The target is an anti-sigma factor antagonist from the FCB group.

Target sequence: MEIKEHKEGNIIILEPNGRLDTNTSDEFEAKLVGLTDEEELRLVIDLIHVDYISSAGLRVLLMAAKKLKIMNGSIVLCSMSNHIKEVFDIAGFTPIFSIEHSRDKAIESLR

Starting nanobody, numbered sequentially along the chain: QVQLVESGGGLVQAGDSLRLSCAASGRTESLFAMGWFRQAPGKERERVASIFVATGGTDYADSVKGRFTISRDNAKRTLYLQMNTLKPEDTAVYYCAALTFSMLTYWGQGTQVTVSS

Modelled complex:
Amino acid sequence: MEIKEHKEGNIIILEPNGRLDTNTSDEFEAKLVGLTDEEELRLVIDLIHVDYISSAGLRVLLMAAKKLKIMNGSIVLCSMSNHIKEVFDIAGFTPIFSIEHSRDKAIESLR
Amino acid sequence: QVQLVESGGGLVQAGDSLRLSCAASGRTESLFAMGWFRQAPGKERERVASIFVATGGTDYADSVKGRFTISRDNAKRTLYLQMNTLKPEDTAVYYCAALTFSMLTYWGQGTQVTVSS
């Protein structure tokens, strides 16, 4: 899985590409853990190129949100496809996460 | 495959209660979560409540907290929405939705709820 990384001030933007599933979740989790270990505690996950999230991928996102909350950091998701929005809505995950329409709005929400 | 059929909608007065049912059939053992959604004319569909099938854990939209209760009868494979203290603002088509462990989504056809002042 390719993960593009940007930094805007004290905000790290990650843009994973493809599927967040059993085959890719360990790599994505390792990236998130590495950032929190380096005290990068303001994260934007731009899902514009993510077309599928499995239960394994959802667990990684939930773990990251919980860890960052404990560390007084933040994670914001953005650019969800309609299908991923449905998954989050039916599962009741929408109120657990900070979610914005776009990367720009996600960055703004963290300033 | 999962099929969802809502029932129990109707016309009621403000302050009344109404109970919606959603009968689930097919491969219901694959269900991870279920929820109720609603869509008023000219508005986007919004989540009302969710329930995790295995744990019974629930979550509610702020607009309905304290008034609505989601529940599921596992033996009957039926999802319920108990709606108390109904307001004209609750007028909408109400939809049942389900999410499987393989991340497939299913929707019912909807049942109309109309709350008159």

All structures and binding effects described here are computed, and none has been measured.

Problem: How does the starting nanobody respond to D59→V + L99→I + M103→I?

Solution: The candidate scores far below the start and has no reliable pose. In CDR3, the original L99 rests on target V87 and I90, while M103 covers target Y52 through S55 and V87, its backbone hydrogen-bonding to H83. CDR2's D59 only grazes target P95. Isoleucine branches near the backbone and may fit the CDR3 sites poorly.

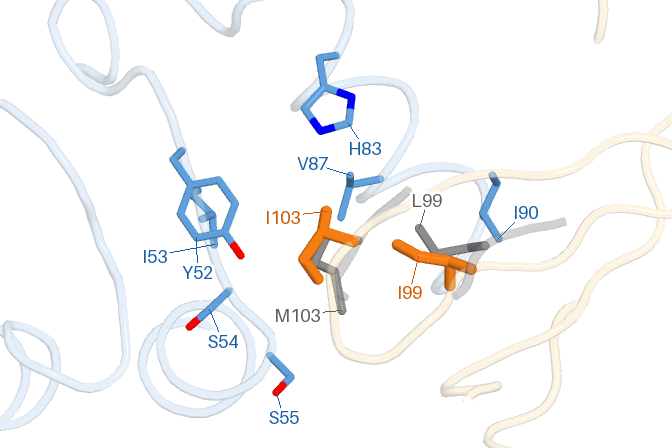
M103→I and L99→I, with old side chains gray, new ones orange, and target residues including Y52, V87 and I90 blue. These views use one predicted model apiece and draw its polar contacts as dashes; the discussion ignores those that don't recur across predictions.

Problem: What does F32→Y + F52→L + S102→G do to the start?

Solution: Predicted affinity increases, making this the running best. In CDR1, Y32 meets target S55, where phenylalanine had no steady partner. In CDR2, L52 merely brushes target A91, giving up phenylalanine's packing on A91 and F93. Binder position 102 still skims target Y52. Elsewhere, binder A33 reaches target A91, and framework R45 forms a salt bridge with target E86. No single replacement can take the credit.

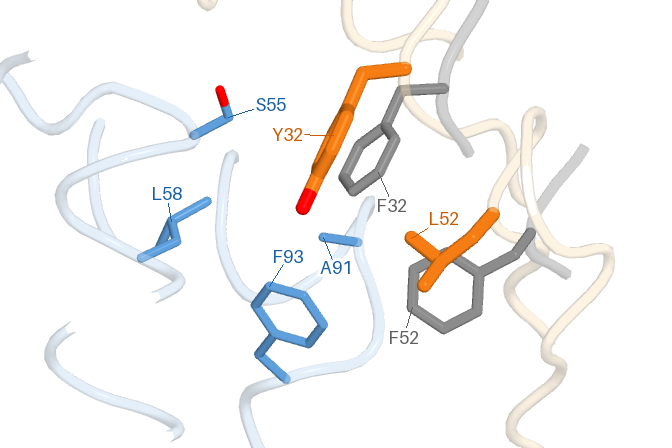
F32→Y and F52→L beside target S55, L58, A91 and F93.

Problem: How does S50→K + A97→V compare with the running best?

Solution: It is strongly disfavored by the calculation, and its placement is uncertain. CDR2's S50 had hydrogen-bonded to the backbone of target D89 and I90, and CDR3's A97 lay against I90. Larger side chains plausibly crowd this close approach.

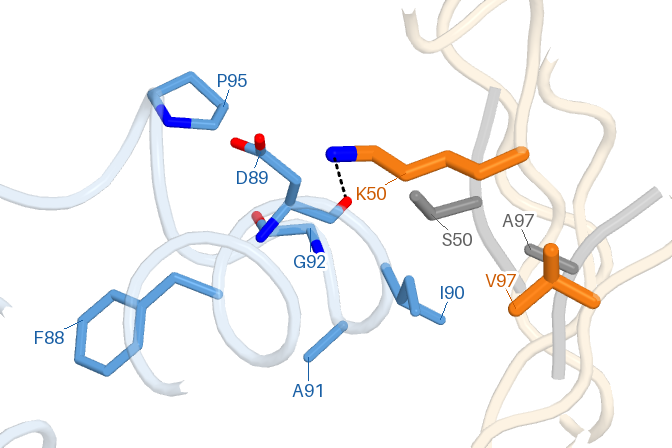
S50→K and A97→V near target D89, I90 and A91.

Problem: What follows from Y32→F + L52→K + T105→S?

Solution: Predicted affinity decreases. Binder F32 leaves target S55 and only grazes A91. K52 hydrogen-bonds to the target's A91 backbone and lies on F93, but binder S50 loses its bonds to the target backbone, which may outweigh that gain. In CDR3, serine keeps threonine's hydrogen bond to target E86 without its packing on I90.

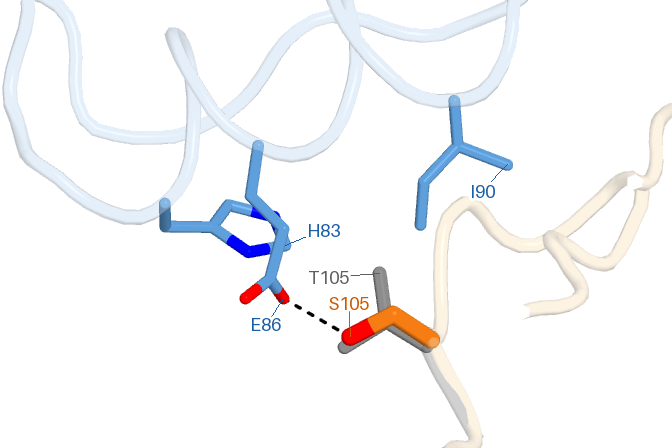
T105→S beside target H83, E86 and I90.

Problem: Where does A33→T + L52→F land?

Solution: It scores far below the running best. In CDR1, alanine touched target I90 and A91, whereas threonine keeps only I90. The restored binder F52 just brushes target A91, as leucine did. The R45 salt bridge disappears, as do the contacts of binder R47 and S50 with target D89, suggesting that extra bulk shifts the fit.

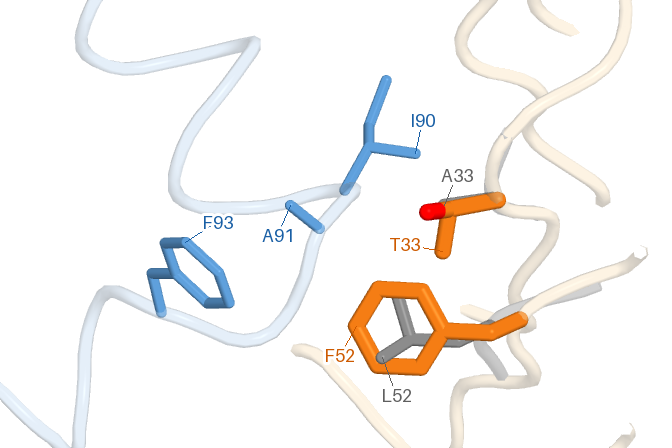
A33→T and L52→F near target I90, A91 and F93.

Problem: What is the effect of Y32→R + L52→K?

Solution: The pair is predicted to impair binding. R32 replaces tyrosine's packing on target S55 with a hydrogen bond, while K52, like leucine, hardly reaches target A91. Binder A33 loses target A91, and S50 again loses its backbone partners. Charged side chains may be a poor match for this largely uncharged patch.

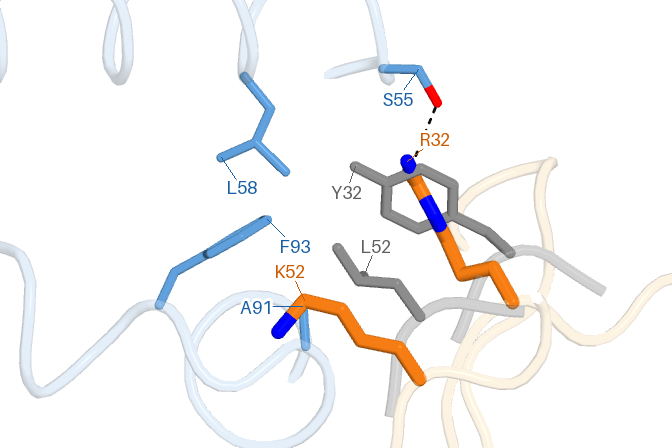
Y32→R and L52→K with target S55, L58, A91 and F93.

Problem: How does G102→S + T105→G fare?

Solution: Predicted affinity is essentially unchanged, and the running best stays. Either residue at binder position 102 only skims target Y52. G105 gives up threonine's hydrogen bond to target E86 and most of its packing, and binder R45 and W107 lose E86 too. New contacts, binder R47 on target G92 and M103 on target V87, may compensate.

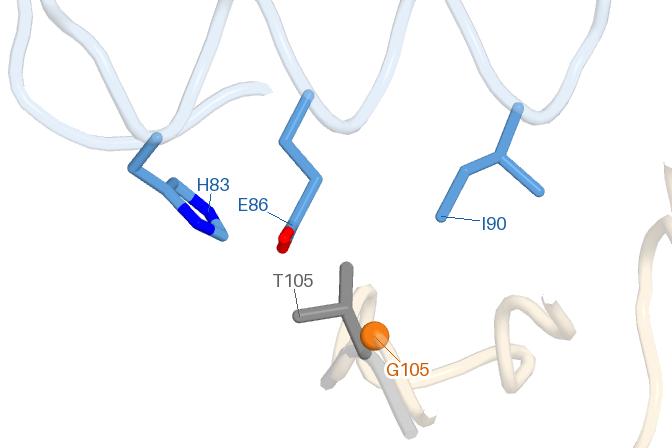
T105→G beside target H83, E86 and I90.

Problem: What happens with Y32→L + S50→T + L99→G?

Solution: The calculation disfavors it. Binder L32 moves from target S55 to A91, and T50 packs on target I90 in place of serine's hydrogen bonds. G99 has no side chain to cover target V87 and I90. Binder F101 gains target S55 and L58, apparently too little to offset these losses.

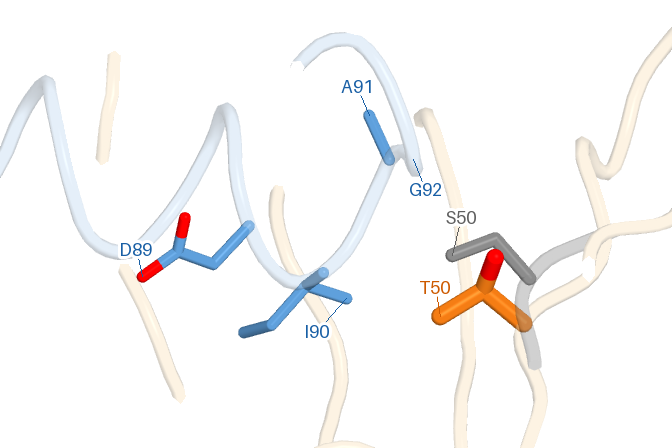
S50→T near target D89, I90, A91 and G92.

Problem: What comes of L52→G + L99→N + M103→E?

Solution: Predicted affinity decreases sharply, with no dependable pose. Binder L52 had only light contact with target A91, but L99 covered target V87 and I90, and M103 lay along target Y52, S54 and S55. An amide and a carboxylate are probably costly to bury where those greasy side chains sat.

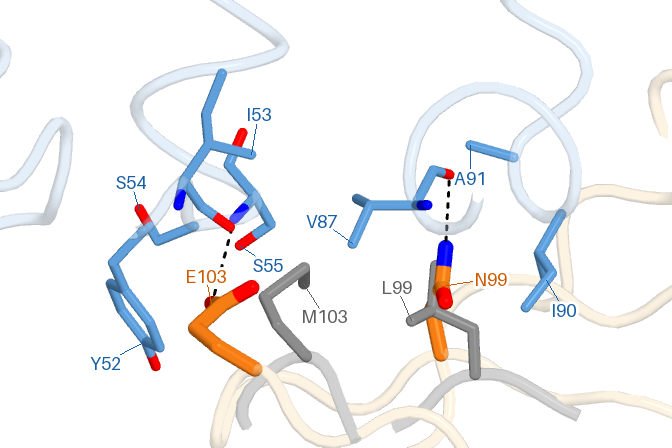
M103→E and L99→N with target Y52, S55, V87 and I90.

Problem: How does F101→G + T105→S compare?

Solution: It is predicted to boost binding and becomes the running best. CDR3's F101 only grazed target Y52 and S55, so glycine sacrifices little and still brushes Y52. S105 keeps the hydrogen bond to target E86 but not the packing on I90. Binder Y32 gains target L58 and M103 gains target V87, though the R45 salt bridge goes. Removing the ring may let the loops settle closer, but neither replacement is tested alone.

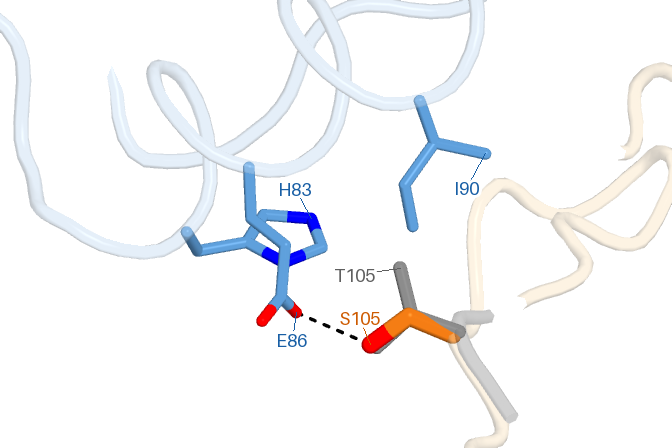
T105→S next to target H83, E86 and I90.

Problem: What does the calculation make of D59→Y + M103→H + S105→R?

Solution: The candidate scores far below the running best, without a trustworthy pose. Binder D59 was peripheral, near target G92 and P95. Histidine may be too rigid and polar to follow methionine across target Y52, S54, S55, L58 and V87. Arginine could in principle pair with target E86, but is much longer than the serine that bonded there.

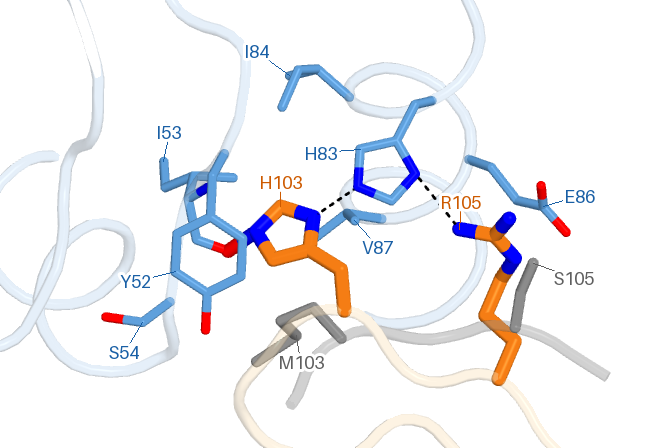
M103→H and S105→R near target Y52, H83, E86 and V87.

Problem: What is the result of Y32→N + A33→L + A98→F?

Solution: These replacements are predicted to diminish binding greatly, and no clear pose emerges. Asparagine lacks the ring that lay on target S55 and L58. Binder A33 sat against target A91, and CDR3's A98 just touched I90, so enlarging them may cause crowding.

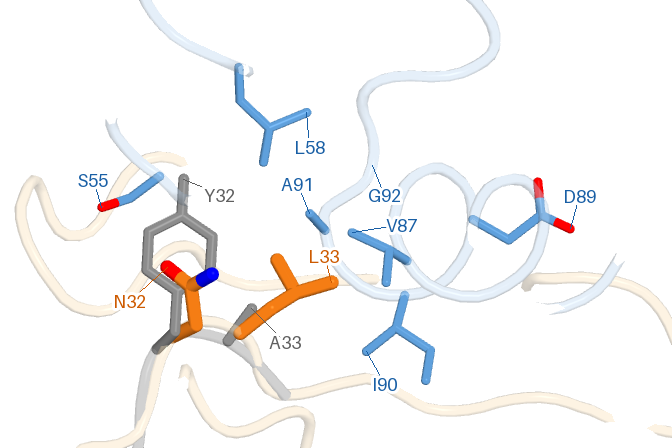
Y32→N and A33→L, laid onto the earlier design's pose, with target S55, L58, I90 and A91.

Problem: How does the running best take S50→T + L52→F + S105→N?

Solution: Predicted affinity falls steeply, and the pose is unresolved. Binder S50 had bonded to the backbone of target D89 and I90, L52 rested on target F93, and S105 bonded to target E86. Each grows modestly, perhaps too much in combination. Threonine also lacked serine's bonds when it appeared earlier at position 50.

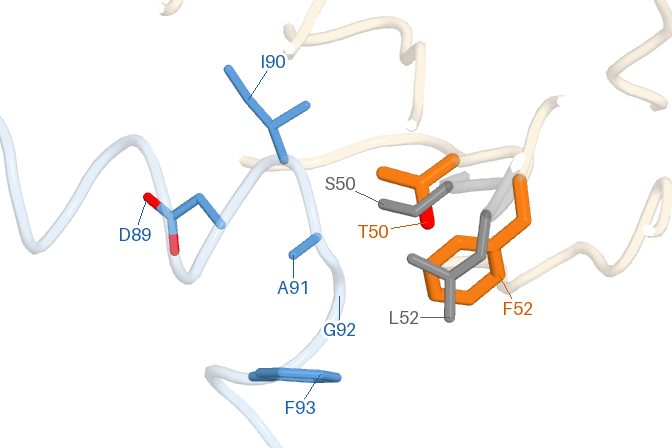
S50→T and L52→F near target D89, I90 and F93.

Problem: Where does Y32→R + L52→W + M103→T stand?

Solution: It is heavily disfavored by the calculation, which cannot place it with confidence. The replacements put a charge where tyrosine met target S55 and L58, and a bulky ring where leucine met target F93. Threonine is probably too short to span methionine's patch, from target Y52 to V87.

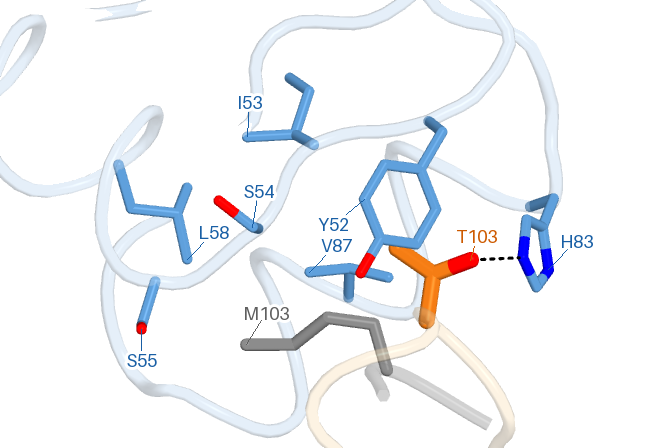
M103→T with target Y52, S54, S55, L58 and V87.

Problem: What does A97→Y + A98→F bring?

Solution: A large decrease in predicted affinity, with no settled pose. Binder A97 packed on target I90, and A98 lightly touched it. Two aromatic rings at the base of CDR3 probably leave too little room for that target side chain.

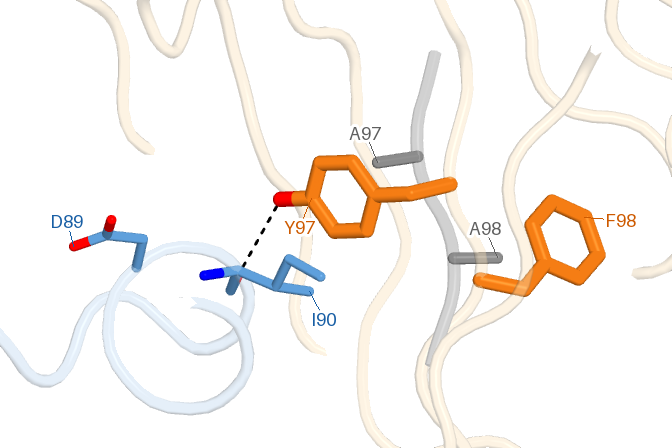
A97→Y and A98→F beside target D89 and I90.

Problem: How does L52→K + V53→T + S105→A turn out?

Solution: It scores below the running best. K52 keeps leucine's contact with target F93 and adds A91, while CDR2 position 53 has no steady partner either way. A105 touches target E86 but cannot bond through its side chain. Binder Y32 loses target L58, A33 loses target A91, and S50 loses its bond to target I90. Every K52 candidate disrupts S50's bonding, hinting at a shared cause.

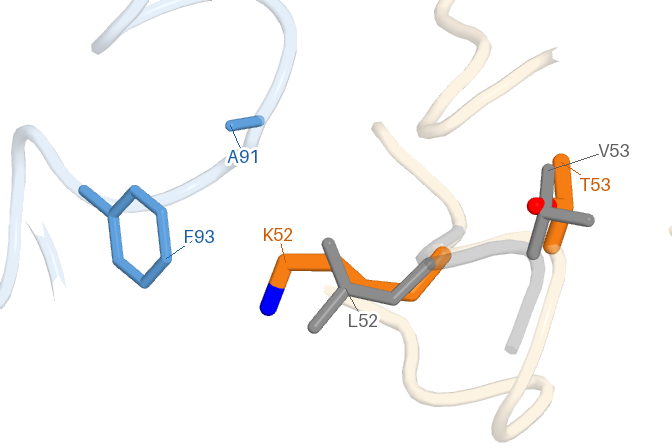
L52→K and V53→T near target A91 and F93.

The overall best carries F32→Y + F52→L + F101→G + S102→G + T105→S and scores far above the start, with a confidently modelled interface.

Its sequence: QVQLVESGGGLVQAGDSLRLSCAASGRTESLYAMGWFRQAPGKERERVASILVATGGTDYADSVKGRFTISRDNAKRTLYLQMNTLKPEDTAVYYCAALTGGMLSYWGQGTQVTVSS

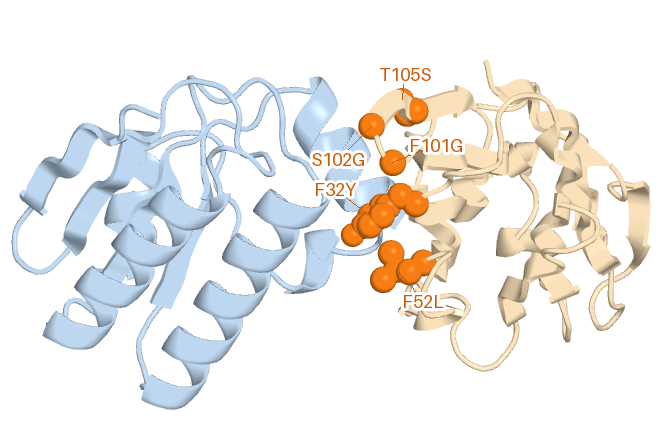
The whole final complex, with the target pale blue, the binder pale orange and side chains that differ from the start as orange spheres.

The predictions favor a binder that closely surrounds target I90, using framework F37 and W107 with a small A97 and a hydrophobic L99. They favor a long, flexible, nonpolar M103 across target Y52, S54, S55, L58 and V87, with its backbone bonded to H83. Small residues suit the nearby A91 and the D89–I90 backbone, met by binder A33 and the hydroxyl of S50.

Around this core, the preferred design sets tyrosine 32 on target S55 and L58, leucine 52 on target F93, and glycines at 101 and 102, the latter's backbone bonding to target Y52. Binder S105 and W107 hydrogen-bond to target E86, although the bond from 105 and the R45 salt bridge both appear dispensable.

The calculations argue against replacing binder L99 or M103, enlarging 33, 50, 97 or 98, and placing positive charges at 32 or 52. Because replacements always came in groups, these preferences for individual positions remain inferences.